Antibody design against a type I restriction-modification methyltransferase subunit

This site on the methyltransferase subunit of a Eubacteriales type I restriction-modification system mixes aromatic rings, charges of both signs and exposed loop backbone. An antibody Fv has to cover the nonpolar surfaces while finding partners for the polar groups it buries. All structures and binding outcomes here are computational estimates, and none has been measured.

Target sequence: MIRLLNVKKIDNLIVGNYCYEDKKDVGSFRYNIETDSYESVRYNAQDEKYNAAYGFGRIIQLLRQMVEYNTFPDHMVYMWY

Starting Fv: VH: EVQLVESGGGLVKPGGSLRLSCAASGFTVYDYSMNWVRQAPGKGLEWVSYIKTYSSTTYYADTVKGRFTISRDNAKNSLYLQMNSLRAEDTAVYYCARLDADFNVWGQGTTVTVSS VL: DIVMTQSPDSLAVSLGERATINCKSSQSLYLSDLQKNALTWFQQKPGQPPKLLIYWASNRASGVPDRFSGSGSGTDFTLTISSLQAEDVAVYYCQNMHEHPRTFGQGTKLEIK

Here is the predicted structure of the unmutated complex.
């Protein structure tokens, strides 16, 4: 499960936090809608510990959905099952 | 939509060098962790190298460490593999790959042949 | 390095029958902080790049038929094809996603009997 938290749109940016499962340890992102890319990323503890970026491929798809539907909820959940 | 296209493979003598390129379209390379994976003729897959998204962190297979260098160029939206001190056992099809947990993008591969 | 060992190296299965492929890792692939087994299964047909089948040991990737299933945990994992179809003829690989190097198993060639 991937959780997006504290999500908000500021001009051409979507900013927020991400975490995995029920973990309180969050990463952060600043996503630019116009360029369709992250301006900055701070990994969560799991992605740092395992030297991975397990969830970023899915997070950007969720942000693209927010843009497509012009809806920017402050919280979103994606189930890895 | 999303695509990876490798180039720069060819025939090279042992001890020589090649630079492989991987052009991405439909996504920004810097936004994703990227990999090189190779497959020798008639053999299995071998992971070669990794570069972490939004980081300078890299990893290499022991078989290529010190000889190969992964890099990316954000302006050209491309991934590279610089291969030095090539050996016969480096002969393979080289794939550029985006290997997210639940989603992959693979190129078609480019062939490197190291032979006298 | 984590060594990934598949068995068998090859098998032949009749159409409509069950195919079972095993993968064993030399170390646990369990990520305790994520509560997930970091094992991925791929399918590779001749002249093509690998295709993602299963991630986190048991999750089907998008577009993968439900006859494919993954199971196991820790060091022992299984890919099952419940009813073999002609298009399932391929080489199957497991991959360690726990740590670098992200090692592959040697592959299992699946043929129609």
């Amino acid at each position: 499960m991937i959780r997006l938290l504290n999500v908000k749109k500021i001009d051409n940016l979507i900013v927020g936090n991400y975490c995995y499962e029920d973990k309180k340890d969050v990463g952060s992102f600043r996503y630019n809608i116009e360029t369709d890319s992250y301006e900055s990323v701070r990994y969560n503890a799991q992605d740092e510990k395992y030297n991975a970026a397990y969830g970023f491929g899915r997070i950007i798809q969720l942000l693209r959905q927010m843009v497509e539907y012009n809806t920017f909820p402050d919280h979103m959940v994606y189930m890895w099952y | 939509e999303v695509q990876l296209v490798e180039s720069g493979g060819g025939l090279v003598k042992p001890g020589g060098s090649l630079r492989l390129s991987c052009a991405a379209s439909g996504f920004t390379v810097y936004d994703y962790s990227m990999n090189w994976v190779r497959q020798a003729p008639g053999k299995g897959l071998e992971w070669v190298s990794y570069i972490k998204t939004y980081s300078s962190t890299t990893y290499y297979a022991d078989t290529v460490k010190g000889r190969f260098t992964i890099s990316r160029d954000n302006a050209k939206n491309s991934l590279y593999l610089q291969m030095n001190s090539l050996r016969a056992e480096d002969t393979a099809v080289y794939y550029c790959a985006r290997l997210d947990a639940d989603f992959n993008v693979w190129g078609q591969g480019t062939t490197v042949t190291v032979s006298s | 390095d984590i060594v990934m060992t598949q068995s068998p190296d090859s098998l032949a299965v009749s159409l409509g029958e069950r195919a079972t492929i095993n993968c064993k890792s030399s170390q646990s692939l369990y990520l305790s902080d994520l509560q997930k087994n970091a094992l991925t299964w791929f399918q590779q047909k001749p002249g093509q790049p690998p295709k993602l089948l299963i991630y986190w040991a048991s999750n089907r990737a998008s577009g993968v038929p439900d006859r494919f299933s993954g199971s196991g945990s820790g060091t022992d994992f299984t890919l099952t094809i419940s009813s073999l179809q002609a298009e399932d003829v391929a080489v199957y690989y497991c991959q360690n996603m726990h740590e670098h190097p992200r090692t592959f198993g040697q592959g299992t060639k699946l043929e129609i009997k």

Numbering is sequential along each chain. Antibody residues are marked heavy or light, and all others belong to the target. The starting Fv is the first working design.

The first variant combines heavy D102S and light M97Y. Heavy D102, in CDR-H3, forms a salt bridge with R58 and a hydrogen bond to Y78, while the backbone of light M97 bonds to Y54. With both substitutions in place, predicted binding falls sharply. No reliable pose emerges; the lost charge pair is a plausible cause, but so is the added bulk.

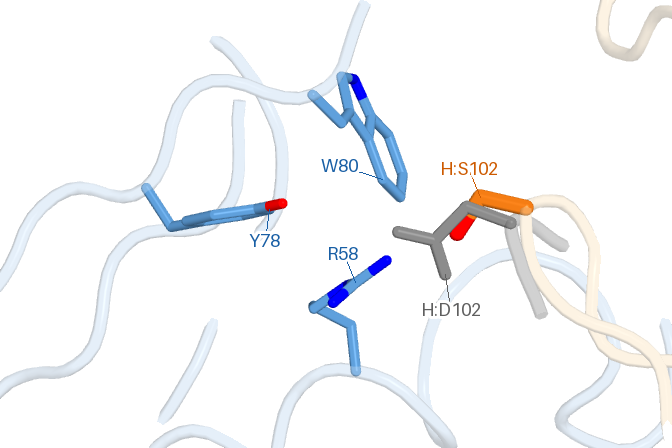
Heavy D102S beside R58, Y78 and W80, with the old side chain gray, the new one orange and target residues blue. Only one of the repeated predictions is pictured each time, with dashes for its possible hydrogen bonds; the discussion ignores those that don't recur across predictions.

Next come heavy Y54T, heavy Y59S and light H98K. In CDR-H2, heavy Y54 contacts Y38 and V41, and heavy Y59 contacts N51; light H98 only grazes Y50 and Y54. Predicted affinity improves, and this becomes the working design. The threonine still meets Y38 and adds a hydrogen bond to Y43, while the serine loses contact and the lysine stays peripheral. The new bond may help, though no substitution is isolated.

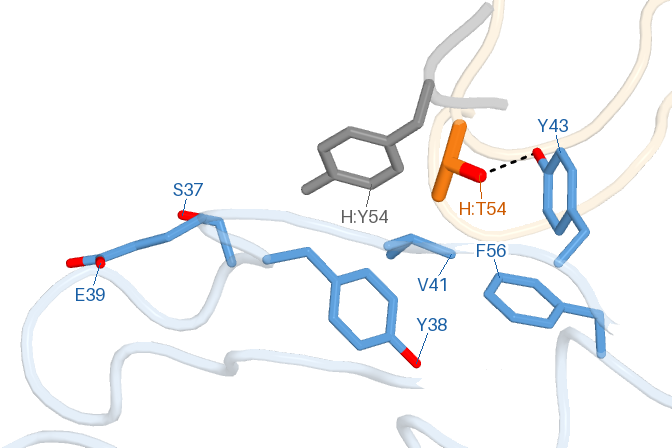
Heavy Y54T among Y38, V41, Y43 and F56.

Heavy T53K accompanies the reversions heavy T54Y and S59Y. Heavy T53 lies against F56, both threonines bond to Y43, and the serine has no steady partner. Modelled affinity appears far lower than the working design's, with no dependable pose. Since the starting Fv accommodates both tyrosines, suspicion falls on the long, charged lysine.

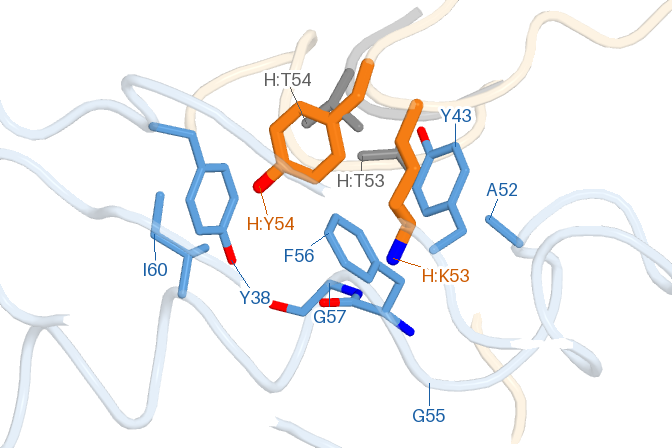
Heavy T54Y and T53K, laid onto the earlier pose, near Y38, Y43 and F56.

Heavy D31E, heavy Y50W and light H100G replace an aspartate resting on I60 and rings touching N51. Placed in the working design, they shift predicted binding unfavorably. The pose moves: the glutamate reaches S40 and V41, the tryptophan keeps N51, and the glycine loses it. Heavy K52 also leaves Y43 and D47, so the cost may extend beyond the substituted positions.

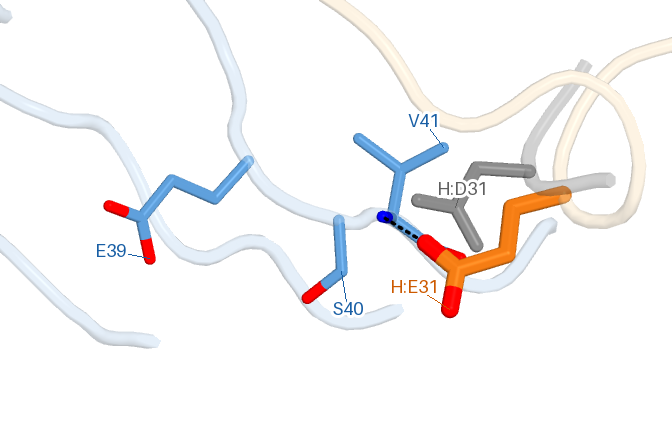
Heavy D31E near E39, S40 and V41, with the old binder laid onto the new pose.

Heavy A101V and light N59L alter a CDR-H3 alanine against Y54 and a CDR-L2 asparagine against Y81. The Fv is now expected to bind more tightly, and both are carried forward. The valine meets W80, the leucine covers W80 and Y81, and heavy D102 gains a hydrogen bond to W80. Together, the larger nonpolar surfaces probably suit the target's aromatic C-terminus.

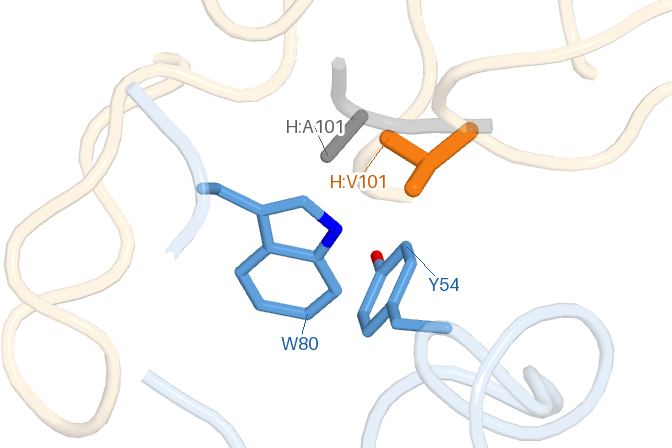
Heavy A101V with Y54 and W80.

Heavy T53P changes a threonine that now touches Y43, A53 and F56 and bonds to Y43 through its backbone. With proline in place, predicted binding rises, and it joins the working design. The backbone bond and the A53 and F56 contacts survive. Nearby, heavy Y32 trades I60 for F56 and heavy D100 reaches G57, although heavy Y50 and K52 lose bonds to target backbone. Proline may hold CDR-H2 in a shape that fits.

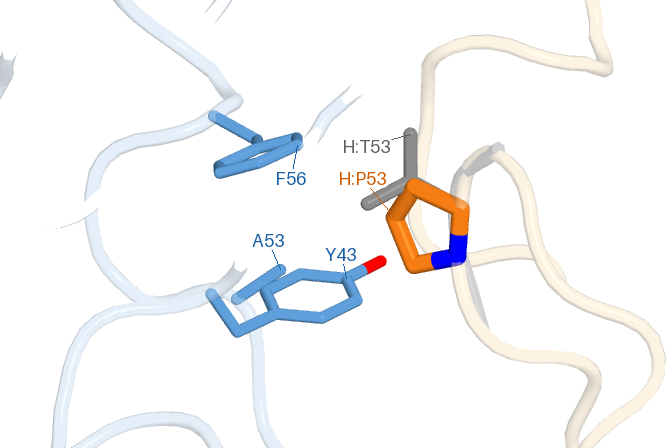
Heavy T53P with Y43, A53 and F56.

Light Y55S shortens a framework tyrosine that leans on W80 and bonds to the Y81 backbone. Computed affinity is greatly diminished against the working design. Serine holds neither contact, and heavy D102 also stops packing against W80. The tyrosine apparently supplies both the reach and the broad surface that this patch needs.

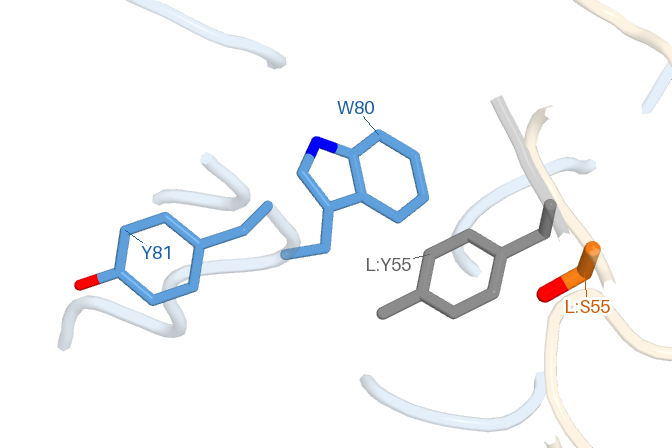
Light Y55S beside W80 and Y81.

Heavy P53Y and D100G replace the proline against A53 and F56 and the aspartate against G57. Affinity seems far lower in the prediction, which settles on no trustworthy pose. Tyrosine may crowd the space the proline occupies, or glycine may loosen CDR-H3.

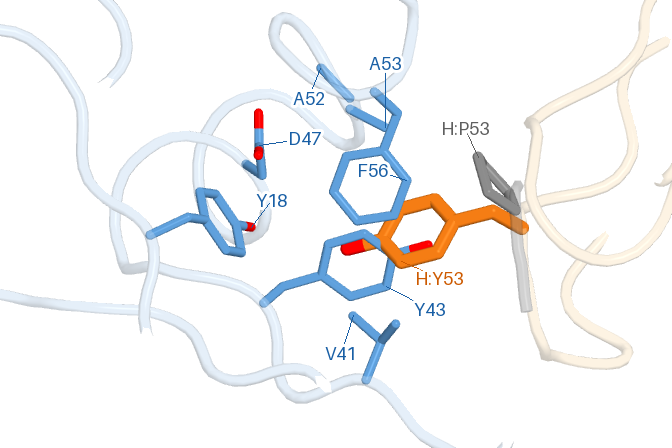
Heavy P53Y, laid onto the earlier pose, among Y43, A52, A53 and F56.

Heavy D31N neutralizes a CDR-H1 aspartate that touches S37, Y38 and I60 and bonds to S37 and the Y38 backbone. It leaves predicted binding about where it was and is not kept. Asparagine preserves the packing and bonds to the backbones of D36 and Y38, suggesting that size and hydrogen bonding matter more here than charge.

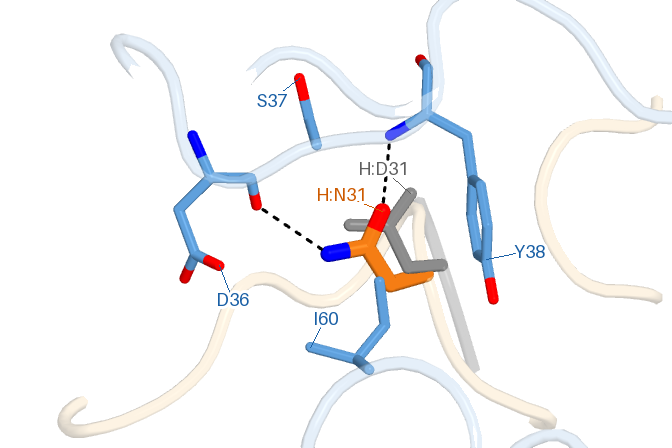
Heavy D31N with D36, S37, Y38 and I60.

Heavy P53L is paired with light D33K. The proline sits against A53 and F56, while light D33, in CDR-L1, forms a salt bridge with K49 and bonds to Y50 and, through its backbone, K23. This variant is expected to bind much more loosely. The pose shifts, and neither new residue finds a steady partner. Repulsion from K49 and crowding by leucine could both contribute.

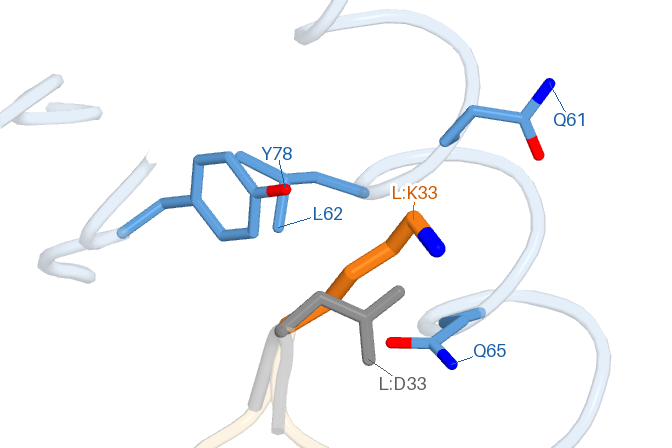
Light D33K with Q61, L62, Q65 and Y78, the old binder laid onto the new pose.

Heavy D31M, Y50M and K52E come together. The aspartate bonds to S37 and Y38, the tyrosine now just brushes N51 through A53, and the lysine lies along Y43 and bonds to the D47 backbone. With these in place, computed binding falls steeply, leaving no reliable pose. Glutamate may be repelled by D47 and E48, though the methionines also remove polar groups.

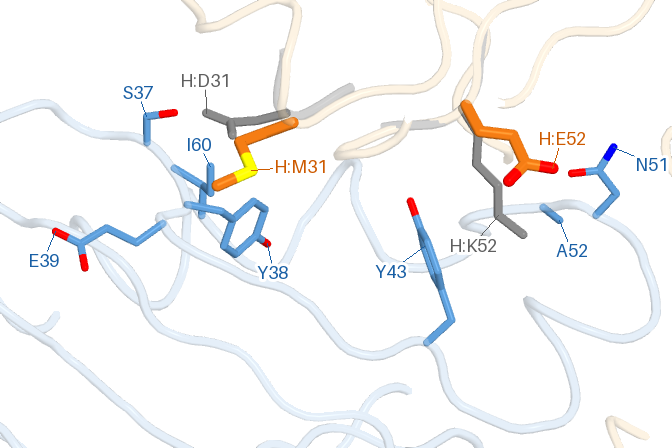
Heavy D31M and K52E, laid onto the earlier pose, near S37, Y38, Y43 and N51.

Light D33L replaces the partner of K23, K49 and Y50 with a nonpolar residue of similar shape. Predicted affinity is much diminished. The Fv adopts a different pose, with the leucine against Q61, L62, Q65 and Y78. These new contacts probably reflect the loss of a polar anchor, and they do not make up for it.

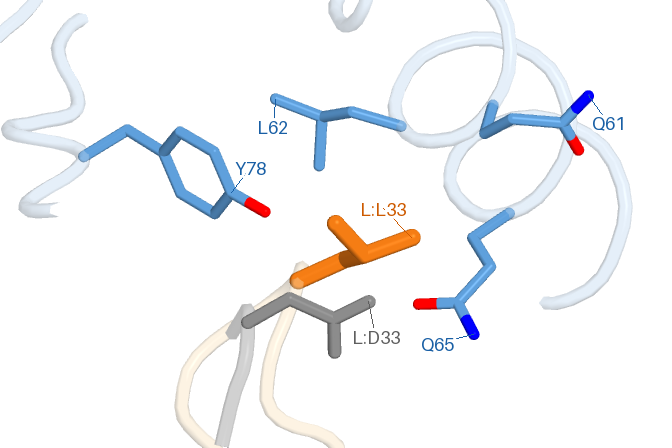
Light D33L with Q61, L62, Q65 and Y78, the old binder laid onto the new pose.

Heavy T54Y and D102N change the threonine contacting Y38, V41 and Y43 and the aspartate contacting R58, Y78 and W80. Modelled affinity appears far below the working design's. The tyrosine exchanges the Y43 bond for one to the Y38 backbone, while the asparagine only skims R58 and W80. Losing the salt bridge is the likelier main cost, though it is not tested alone.

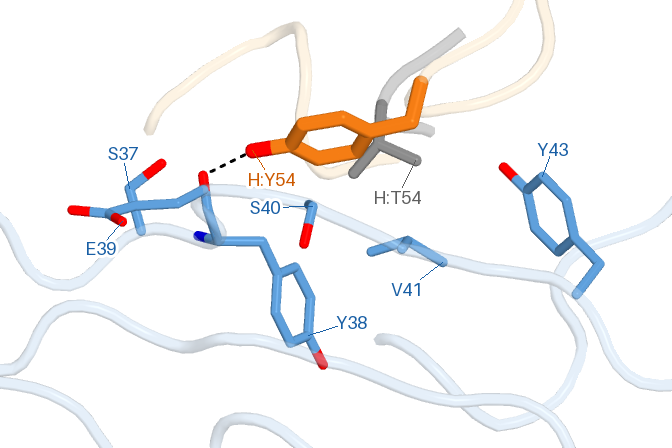
Heavy T54Y among S37, Y38, V41 and Y43.

Heavy T54Y is then combined with light K98Y, replacing the same threonine and a CDR-L3 lysine that now rests on Y50. The pair shifts predicted binding unfavorably. Heavy Y54 keeps Y38 and V41 but lacks the Y43 bond, light Y98 scarcely reaches the target, and light R102 loses its bond to the N51 backbone. The added rings seem to cost polar contacts for little extra packing.

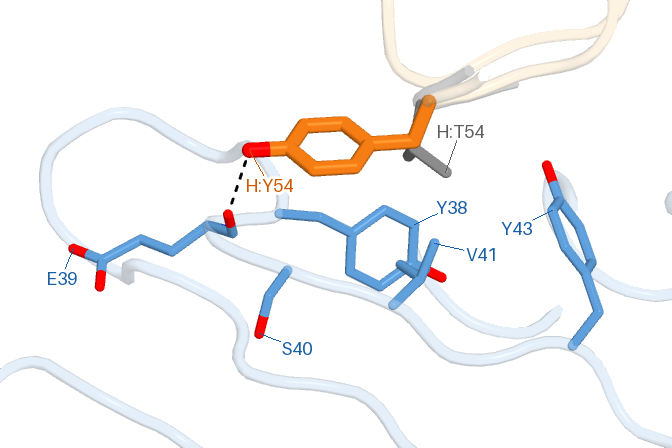
Heavy T54Y beside Y38, S40, V41 and Y43.

Light D33M puts a flexible, uncharged side chain where aspartate engages K23, K49 and Y50. The Fv is then expected to bind far more loosely, and no pose is convincing. As with leucine, the likely reason is that methionine cannot replace the carboxylate's polar interactions.

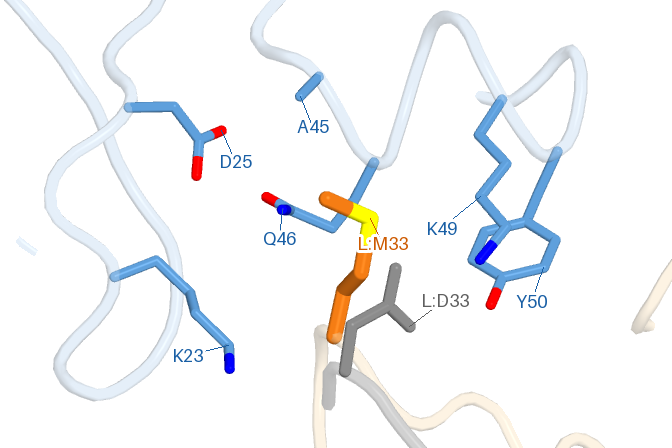
Light D33M, laid onto the earlier pose, near K23, Q46, K49 and Y50.

The best design overall carries heavy T53P, Y54T, Y59S and A101V with light N59L and H98K. Its interface is modelled with confidence, and its predicted binding is far better than that of the starting Fv.

Final Fv: VH: EVQLVESGGGLVKPGGSLRLSCAASGFTVYDYSMNWVRQAPGKGLEWVSYIKPTSSTTSYADTVKGRFTISRDNAKNSLYLQMNSLRAEDTAVYYCARLDVDFNVWGQGTTVTVSS VL: DIVMTQSPDSLAVSLGERATINCKSSQSLYLSDLQKNALTWFQQKPGQPPKLLIYWASLRASGVPDRFSGSGSGTDFTLTISSLQAEDVAVYYCQNMKEHPRTFGQGTKLEIK

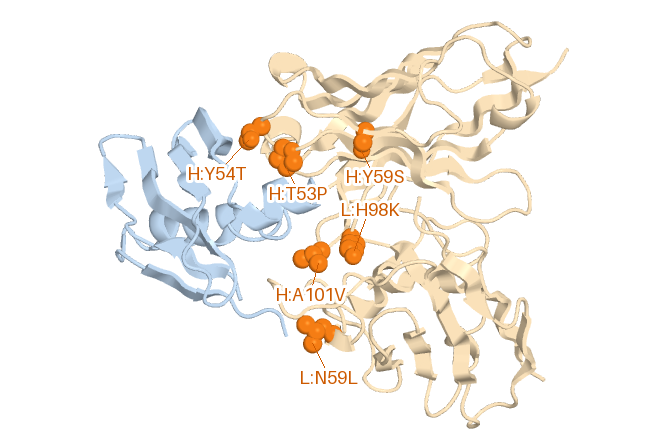
The final complex, with the target pale blue, the Fv pale orange and side chains that differ from the start as orange spheres.

The predictions favor a binder that pairs the target's basic residues and covers its aromatic rings. They support aspartate at light 33, facing K49 and Y50, and, less directly, aspartate at heavy 102, facing R58 and Y78. Around W80 and Y81 they favor the framework tyrosine at light 55, along with valine at heavy 101 and leucine at light 59, which are tested only as a pair.

Near Y43 and F56, they favor proline at heavy 53, and probably threonine at heavy 54 and lysine at heavy 52. Heavy 31 accepts either aspartate or asparagine. They argue against nonpolar or positive side chains at light 33 and against shortening light 55. On the weaker evidence of combined substitutions, they also discourage large residues at heavy 53, a neutral residue at heavy 102 and an acid at heavy 52.